User: A loop proline lies beside a patch of strand isoleucines and serines on my target, glucose-1-phosphate thymidylyltransferase from Nitrososphaerota. How does my nanobody meet that surface?

Target sequence, possibly a single domain: MKTGSKIEGPVIIGDNCLIDSETYVGPNTSIGENSKLSKCNVANSIIMSNCVIDCHLNIRDSIISFNSQINSKKSDSESKLFLLGEGTKISL

Starting nanobody: QVQLQESGGGLVQAGGSLRLSCAASGSLSGIIFMTWYRQAPGKQREWVATMNSSGGAAYASSVEGRFTLSRDNAKNTVYLQMNSLKPEDTAVYYCNLATLSSQYWGQGTQVTVSS

Here is the predicted structure of the unmutated complex.
């Protein structure tokens, strides 16, 4: 029984992507090459190449541009770090 | 409201080719996903192929290597080129287009592949 992650198509997942624990990738979602997603839910969204998303977020209806990073700050678990590439449109 | 119209279906012998078209009644700016599904009689609808706005595509294993998605932005049309058709490809083919906020479906086009 798979307990760590789930992918519900249609999806496009590029080369060398990591869909890690506690992650859901829902319909109409593409994930560009070399991207890492953990602890998040993503659907109806485009995640471009070389992105890292490592925090509990429910991301829908969004475009996350190249080289973006979204994670929890180690020293402050109540806040999150967003390093977003040009053209990102995020809906939380 | 965007309306979709599939065309290009028909009867073809095994080994043949067809090209399905999915034409939209208005501008398709903002489309992030273009997907074809199919449904054979008595079976559940199955995913066939999808393409994102950047041209990246994925195909079901049963059709990979034989089917190709493409689009013509000037005509607001998405195509599914189907080569090396098999009797098991017989189904009604449906087009689905998704924006960030909405999805649109066509009415379907029949493809029948005879042995």
């Amino acid at each position: 029984m798979k307990t760590g992650s789930k992918i519900e198509g249609p999806v496009i997942i590029g080369d060398n992507c990591l869909i890690d624990s506690e992650t859901y990738v829902g319909p109409n979602t593409s994930i560009g090459e070399n991207s890492k997603l953990s602890k998040c839910n993503v659907a109806n969204s485009i995640i471009m190449s070389n992105c890292v998303i490592d925090c509990h977020l429910n991301i829908r209806d969004s475009i996350i541009s190249f080289n973006s990073q979204i994670n929890s700050k180690k020293s402050d678990s109540e806040s999150k770090l967003f390093l977003l590439g040009e053209g990102t449109k995020i809906s939380l | 409201q965007v309306q979709l119209q599939e065309s290009g279906g028909g009867l073809v012998q095994a080994g043949g080719s067809l090209r399905l078209s999915c034409a939209a009644s208005g501008s398709l700016s903002g489309i992030i996903f273009m997907t074809w599904y199919r449904q054979a009689p008595g079976k559940q609808r199955e995913w066939v192929a999808t393409m994102n706005s950047s041209g990246g595509a994925a195909y079901a294993s049963s059709v990979e290597g034989r089917f190709t998605l493409s689009r013509d932005n000037a005509k607001n049309t998405v195509y599914l080129q189907m080569n090396s058709l098999k009797p098991e490809d017989t189904a009604v083919y449906y087009c689905n287009l998704a924006t960030l906020s909405s999805q649109y479906w066509g009415q379907g086009t029949q493809v029948t592949v005879s042995s």

Advisor: The structures and binding effects here are all computed, not measured. That proline, target P10, lies against binder T35, W47 and T50. In CDR1, binder F33 covers target I12, N28, T29 and S30, while binder I32 meets target N44 and I46.

In CDR2, binder T50 and N52 touch target I12, and N52 also packs against and hydrogen-bonds to target S30. In CDR3, binder T99 and L100 make backbone hydrogen bonds to target N44, and L100 rests on target D61, S62 and I63. Each variant is compared with the template, the best design so far.

User: Would you keep or drop F to I at position 33 of the binder?

Advisor: Drop it; predicted binding suffers. Binder F33 spreads its ring across target I12, N28, T29 and S30, and with isoleucine there is no reliable bound structure. A smaller, branched side chain probably cannot cover the same area.

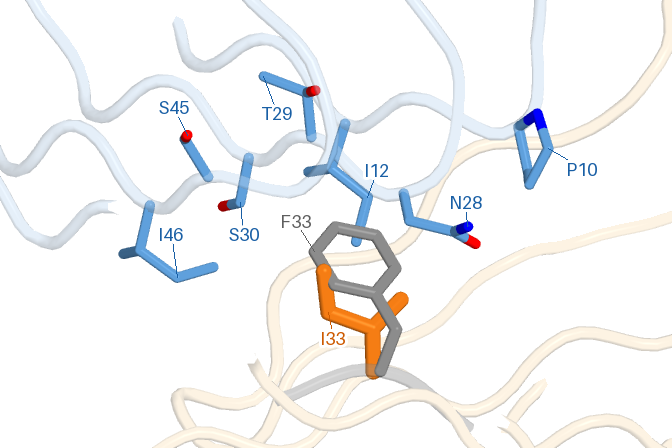
F to I at position 33 near target I12, N28, T29 and S30, with the old side chain gray, the new one orange and target residues blue. Here and below, any dashes link polar atoms that lie close in one sampled model; only those that persist from model to model count as bonds in the text.

User: Does N to K at position 52 weaken the interaction?

Advisor: Yes, the modelled interaction weakens. Binder N52 hydrogen-bonds to target S30, whereas the lysine variant cannot be placed with confidence. Lysine may be too long to serve such a close partner.

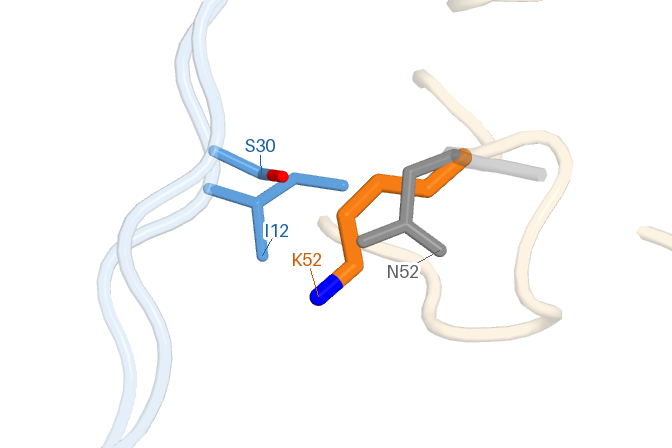
N to K at position 52, overlaid on the template's pose beside target I12 and S30.

User: Before I order L to I at position 28, I to L at position 32 and L to G at position 100 together, do they hurt binding?

Advisor: Yes, binding is predicted to suffer, and the docking becomes uncertain. Binder L28 has no stable contact, but I32 meets target N44 and I46, and binder L100 covers target D61 through I63. Losing that leucine side chain is a plausible cause, though the substitutions are not separated here.

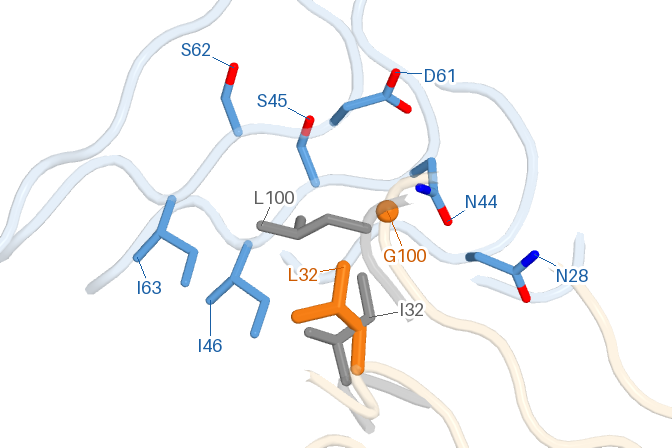
I to L at position 32 and L to G at position 100, overlaid on the template's pose near target N44, I46 and D61 through I63.

User: Is N to L at position 52 one to keep?

Advisor: No, computed binding falls, and no dependable pose emerges. Leucine is close to asparagine in size but cannot form the side-chain hydrogen bond to target S30, which suggests that polarity matters here.

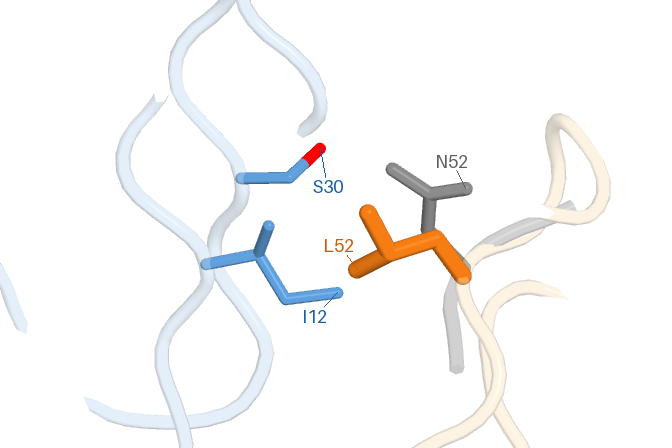
N to L at position 52, overlaid on the template's pose beside target I12 and S30.

User: Does L to W at position 100 loosen the interaction?

Advisor: Yes, it is expected to loosen. Binder L100 fits against target D61, S62 and I63, while tryptophan leaves the binder's placement unresolved. Its double ring may be too bulky for that spot.

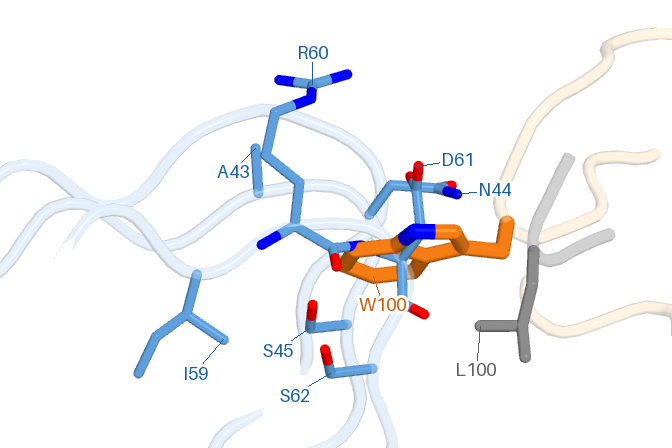
L to W at position 100, overlaid on the template's pose near target N44, R60, D61 and S62.

User: Would T to V at position 35, A to G at position 57 and L to Y at position 100 hurt binding?

Advisor: Yes, predicted binding suffers. In the template, binder T35 touches target P10, binder A57 grazes target I12, and binder L100 lies on target D61 through I63. The variant has no trustworthy pose, and no single substitution can take the blame.

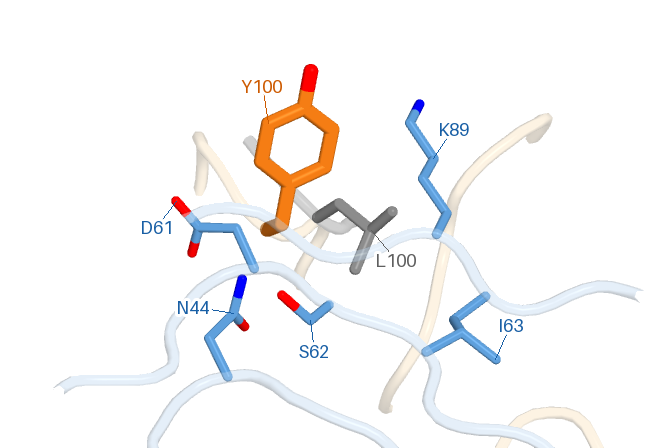
L to Y at position 100, overlaid on the template's pose near target N44, D61, S62 and I63.

User: Keep or drop L to M at position 100?

Advisor: Drop it; modelled binding declines. Methionine is hydrophobic too, yet gives no convincing complex. The target patch at D61 through I63 may prefer a less flexible shape.

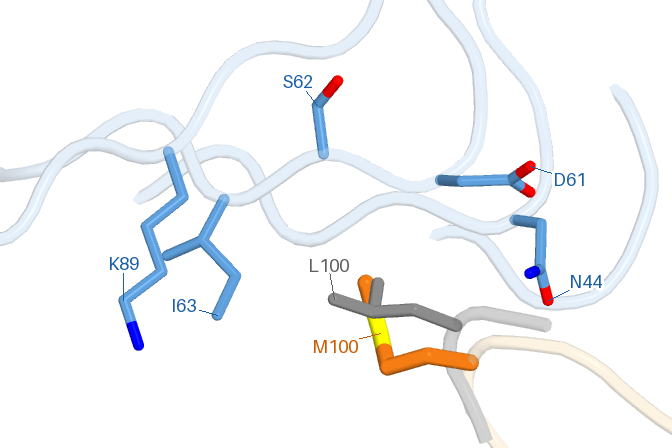
L to M at position 100, with target N44, D61, S62, I63 and K89.

User: Does N to T at position 52 weaken the interaction?

Advisor: Yes, in the prediction it does, so the starting design remains the template. Threonine can hydrogen-bond, but may be too short to reach target S30 as binder N52 does. The pose is too uncertain to confirm that.

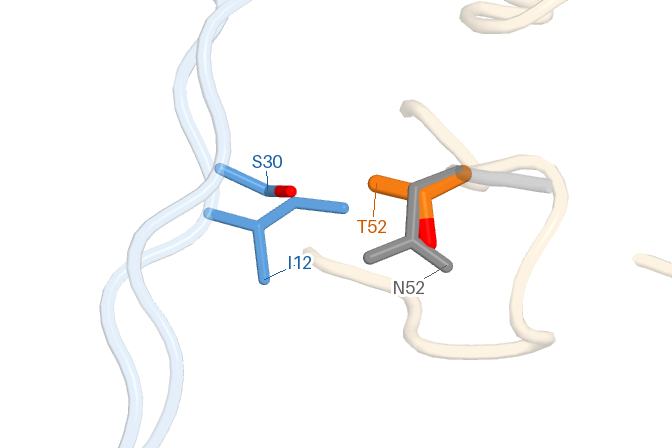
N to T at position 52, overlaid on the template's pose beside target I12 and S30.

User: Before I order A to G at position 58, does it hurt binding?

Advisor: No, it is predicted to help, and this variant becomes the template. Either residue at this CDR2 position only brushes target V11 and I12. Elsewhere, binder W47 gains target G9, while binder I32 and T99 lose their packing and hydrogen bond, respectively, with target N44. Binder N52 also stops packing against target S30. Glycine may let the binder settle differently, but the contacts do not clearly explain the gain.

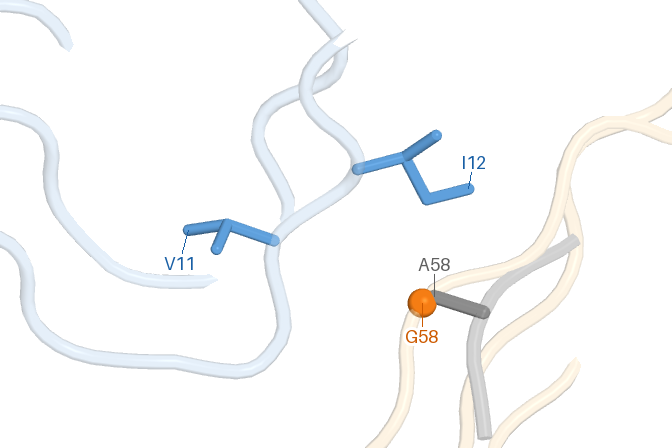
A to G at position 58, with target V11 and I12.

User: Would you keep I to L at position 32 on its own?

Advisor: Keep it; computed binding improves, and it joins the template. Binder L32 touches target I46 more lightly than isoleucine does, but neighbouring binder F33 now reaches I46. Moving the side-chain branch may make room for the ring.

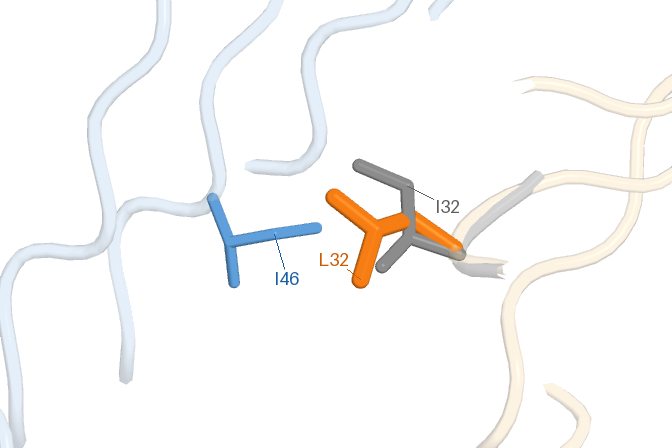
I to L at position 32, with target I46.

User: Does N to D at position 52 weaken the interaction?

Advisor: Yes, the predicted interaction weakens sharply. Binder N52 touches target I12 and hydrogen-bonds to target S30, while aspartate yields no reliable pose. In this template, a charge beside hydrophobic I12 may be costly.

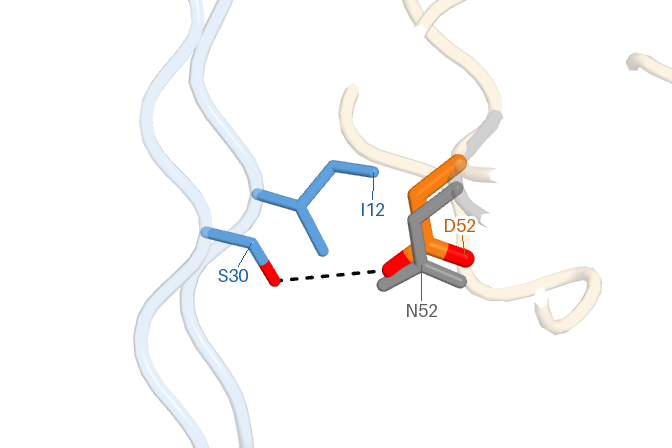
N to D at position 52, with target I12 and S30.

User: Would S to I at position 53 hurt binding?

Advisor: No, it is essentially neutral in the prediction, and the template stays. Neither residue at this CDR2 position holds a lasting target contact, so the added bulk presumably has nothing to rest on.

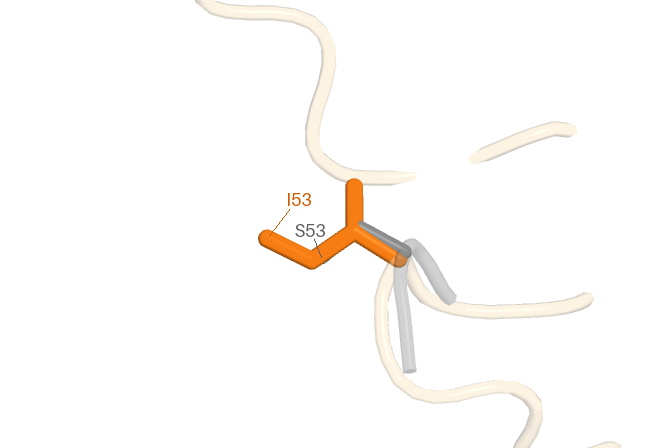
S to I at position 53, with no target residue close enough to draw.

User: Keep or drop A to S at position 57 with L to F at position 100?

Advisor: Keep both; modelled binding improves, making this the template. Binder S57 skims target I12 just as alanine does. Binder F100 retains the backbone hydrogen bond to target N44 and the contacts with target D61 through I63, and adds packing against N44, although binder F33 loses target I46. A flat, nonpolar ring may suit this patch, but its effect is not isolated.

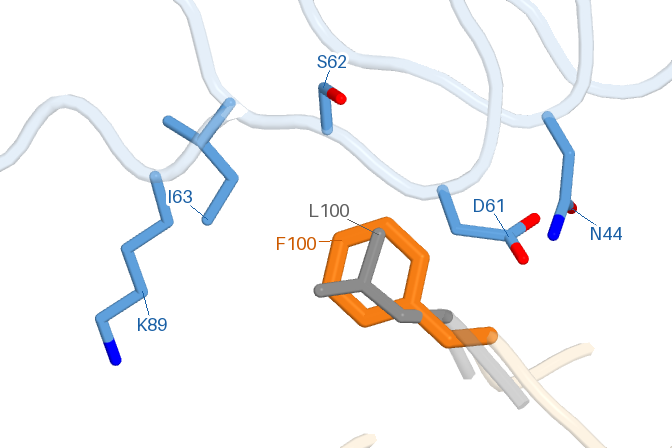
L to F at position 100, with target N44, D61, S62, I63 and K89.

User: Do I to V at position 31, N to D at position 52 and G to M at position 56 together weaken the interaction?

Advisor: No, the predicted interaction tightens, and all three enter the template. Binder position 31 still has no stable contact. Binder D52 keeps target I12 and the hydrogen bond to target S30, and now packs against S30 too. Binder M56 lies on target I12, which glycine hardly reaches, and binder L32 and F33 both close onto target I46.

Aspartate alone fares far worse in an earlier template, so its effect appears to depend on context. The methionine could supply that context, but so could the other substitutions made since.

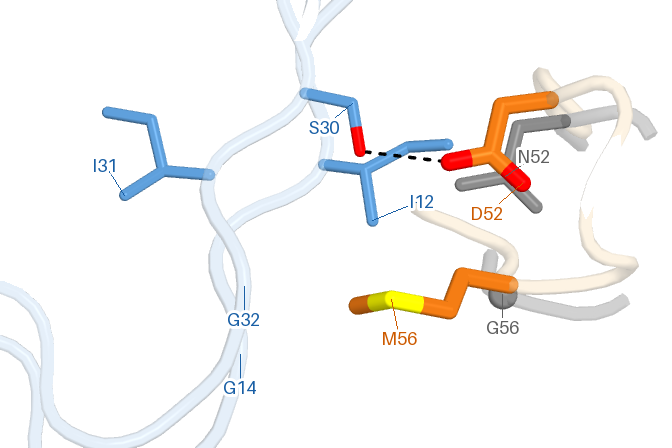
N to D at position 52 and G to M at position 56, with target I12, G14, S30 and G32.

User: Before I order M to V at position 34, does it hurt binding?

Advisor: Yes, expected binding suffers. Neither residue steadily touches the target, yet binder L32 loses target I46 while binder M56 gains target G32. Position 34 usually points into a nanobody's core, so methionine may support CDR1 from behind.

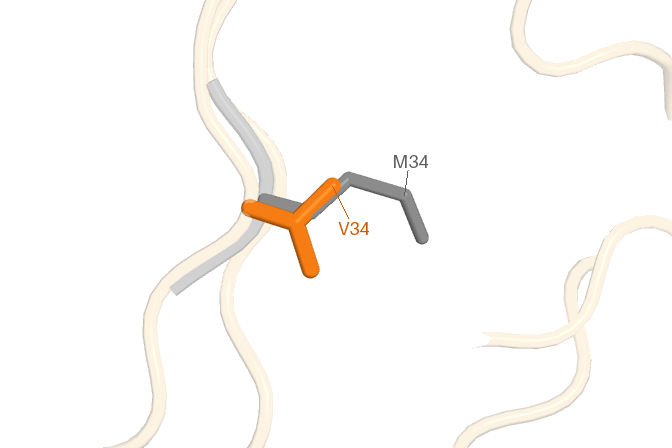
M to V at position 34, with no target residue close enough to draw.

User: Would you keep F to S at position 33 with D to W at position 52?

Advisor: Drop them; predicted binding falls steeply, leaving no credible pose. Serine removes the ring that spans target I12, N28 through S30 and I46, while tryptophan puts bulk where a small residue hydrogen-bonds to target S30. Either could be responsible.

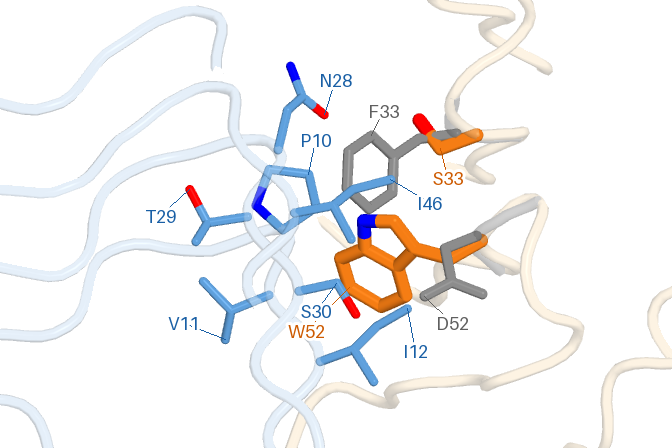
F to S at position 33 and D to W at position 52, overlaid on the template's pose near target I12, N28, S30 and I46.

User: Does T to F at position 50 weaken the interaction?

Advisor: Yes, the computed interaction weakens. Binder F50 keeps target P10 and I12 and adds target V11 and N28. However, binder F33 loses target I12 and T29 while gaining target N44, and binder L32 loses target I46. The new ring seems to crowd F33 out of place.

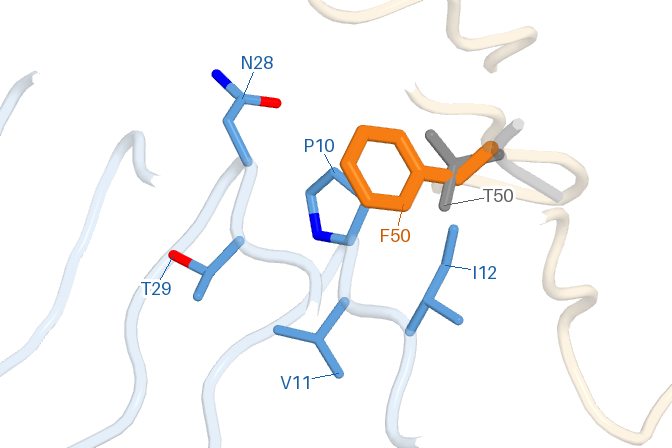
T to F at position 50, with target P10, V11, I12, N28 and T29.

User: Would S to I at position 53 with S to G at position 54 hurt binding?

Advisor: No, predicted binding hardly shifts, and the template stays. Binder position 53 only grazes target I46 either way, and binder position 54 has no consistent partner. Binder M56 picks up target G32 without evident benefit.

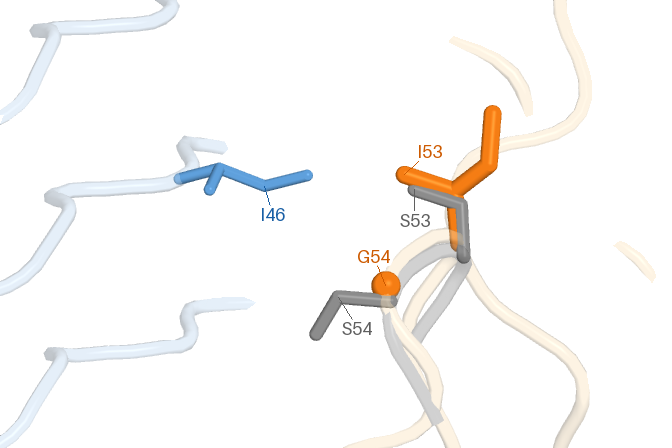
S to I at position 53 and S to G at position 54, with target I46.

User: Keep or drop F to G at position 33, T to L at position 99 and F to L at position 100?

Advisor: Drop them; modelled binding is far worse, with no settled pose. Binder T99 only brushes target N44, but both phenylalanines pack broadly, F33 around target S30 and F100 around target S62. Removing both rings probably costs much of the interface, though their shares cannot be separated.

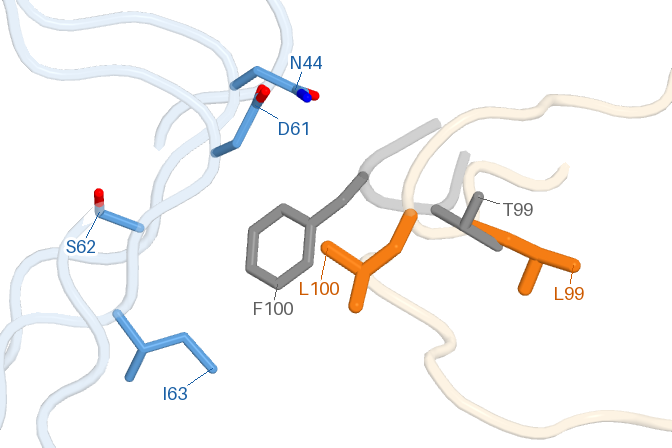
T to L at position 99 and F to L at position 100, overlaid on the template's pose near target N44, D61, S62 and I63.

User: Which design is best overall?

Advisor: The current template, whose predicted binding is far better than the starting design's, with moderate confidence in the interface. Its substitutions give the binder V31, L32, D52, M56, S57, G58 and F100.

Final sequence: QVQLQESGGGLVQAGGSLRLSCAASGSLSGVLFMTWYRQAPGKQREWVATMDSSGMSGYASSVEGRFTLSRDNAKNTVYLQMNSLKPEDTAVYYCNLATFSSQYWGQGTQVTVSS

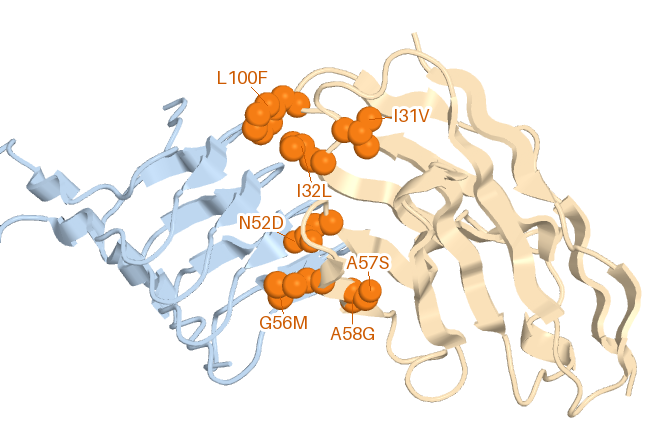
The whole final complex, with the target pale blue, the binder pale orange and side chains that differ from the start as orange spheres.

User: What does this target want from a binder?

Advisor: The predictions favor hydrophobic cover around a few hydrogen bonds. Binder F33 supplies a central aromatic ring over target I12 and N28 through S30, sharing target I46 with binder L32. Binder F100 covers target D61 through I63 while its backbone bonds to target N44. Binder position 52 suits a short polar partner for target S30: asparagine, or aspartate in the final surroundings, where binder M56 lies on target I12. Binder T35, Y37, W47 and T50 surround target P10, and glycine is favored at binder position 58.

On the binder, the predictions argue against shrinking F33, replacing M34 with valine or putting a ring at 50. They also disfavor lysine, leucine or threonine at 52, and tryptophan or methionine at 100. Extra contacts appear to offer little when they displace the central ones.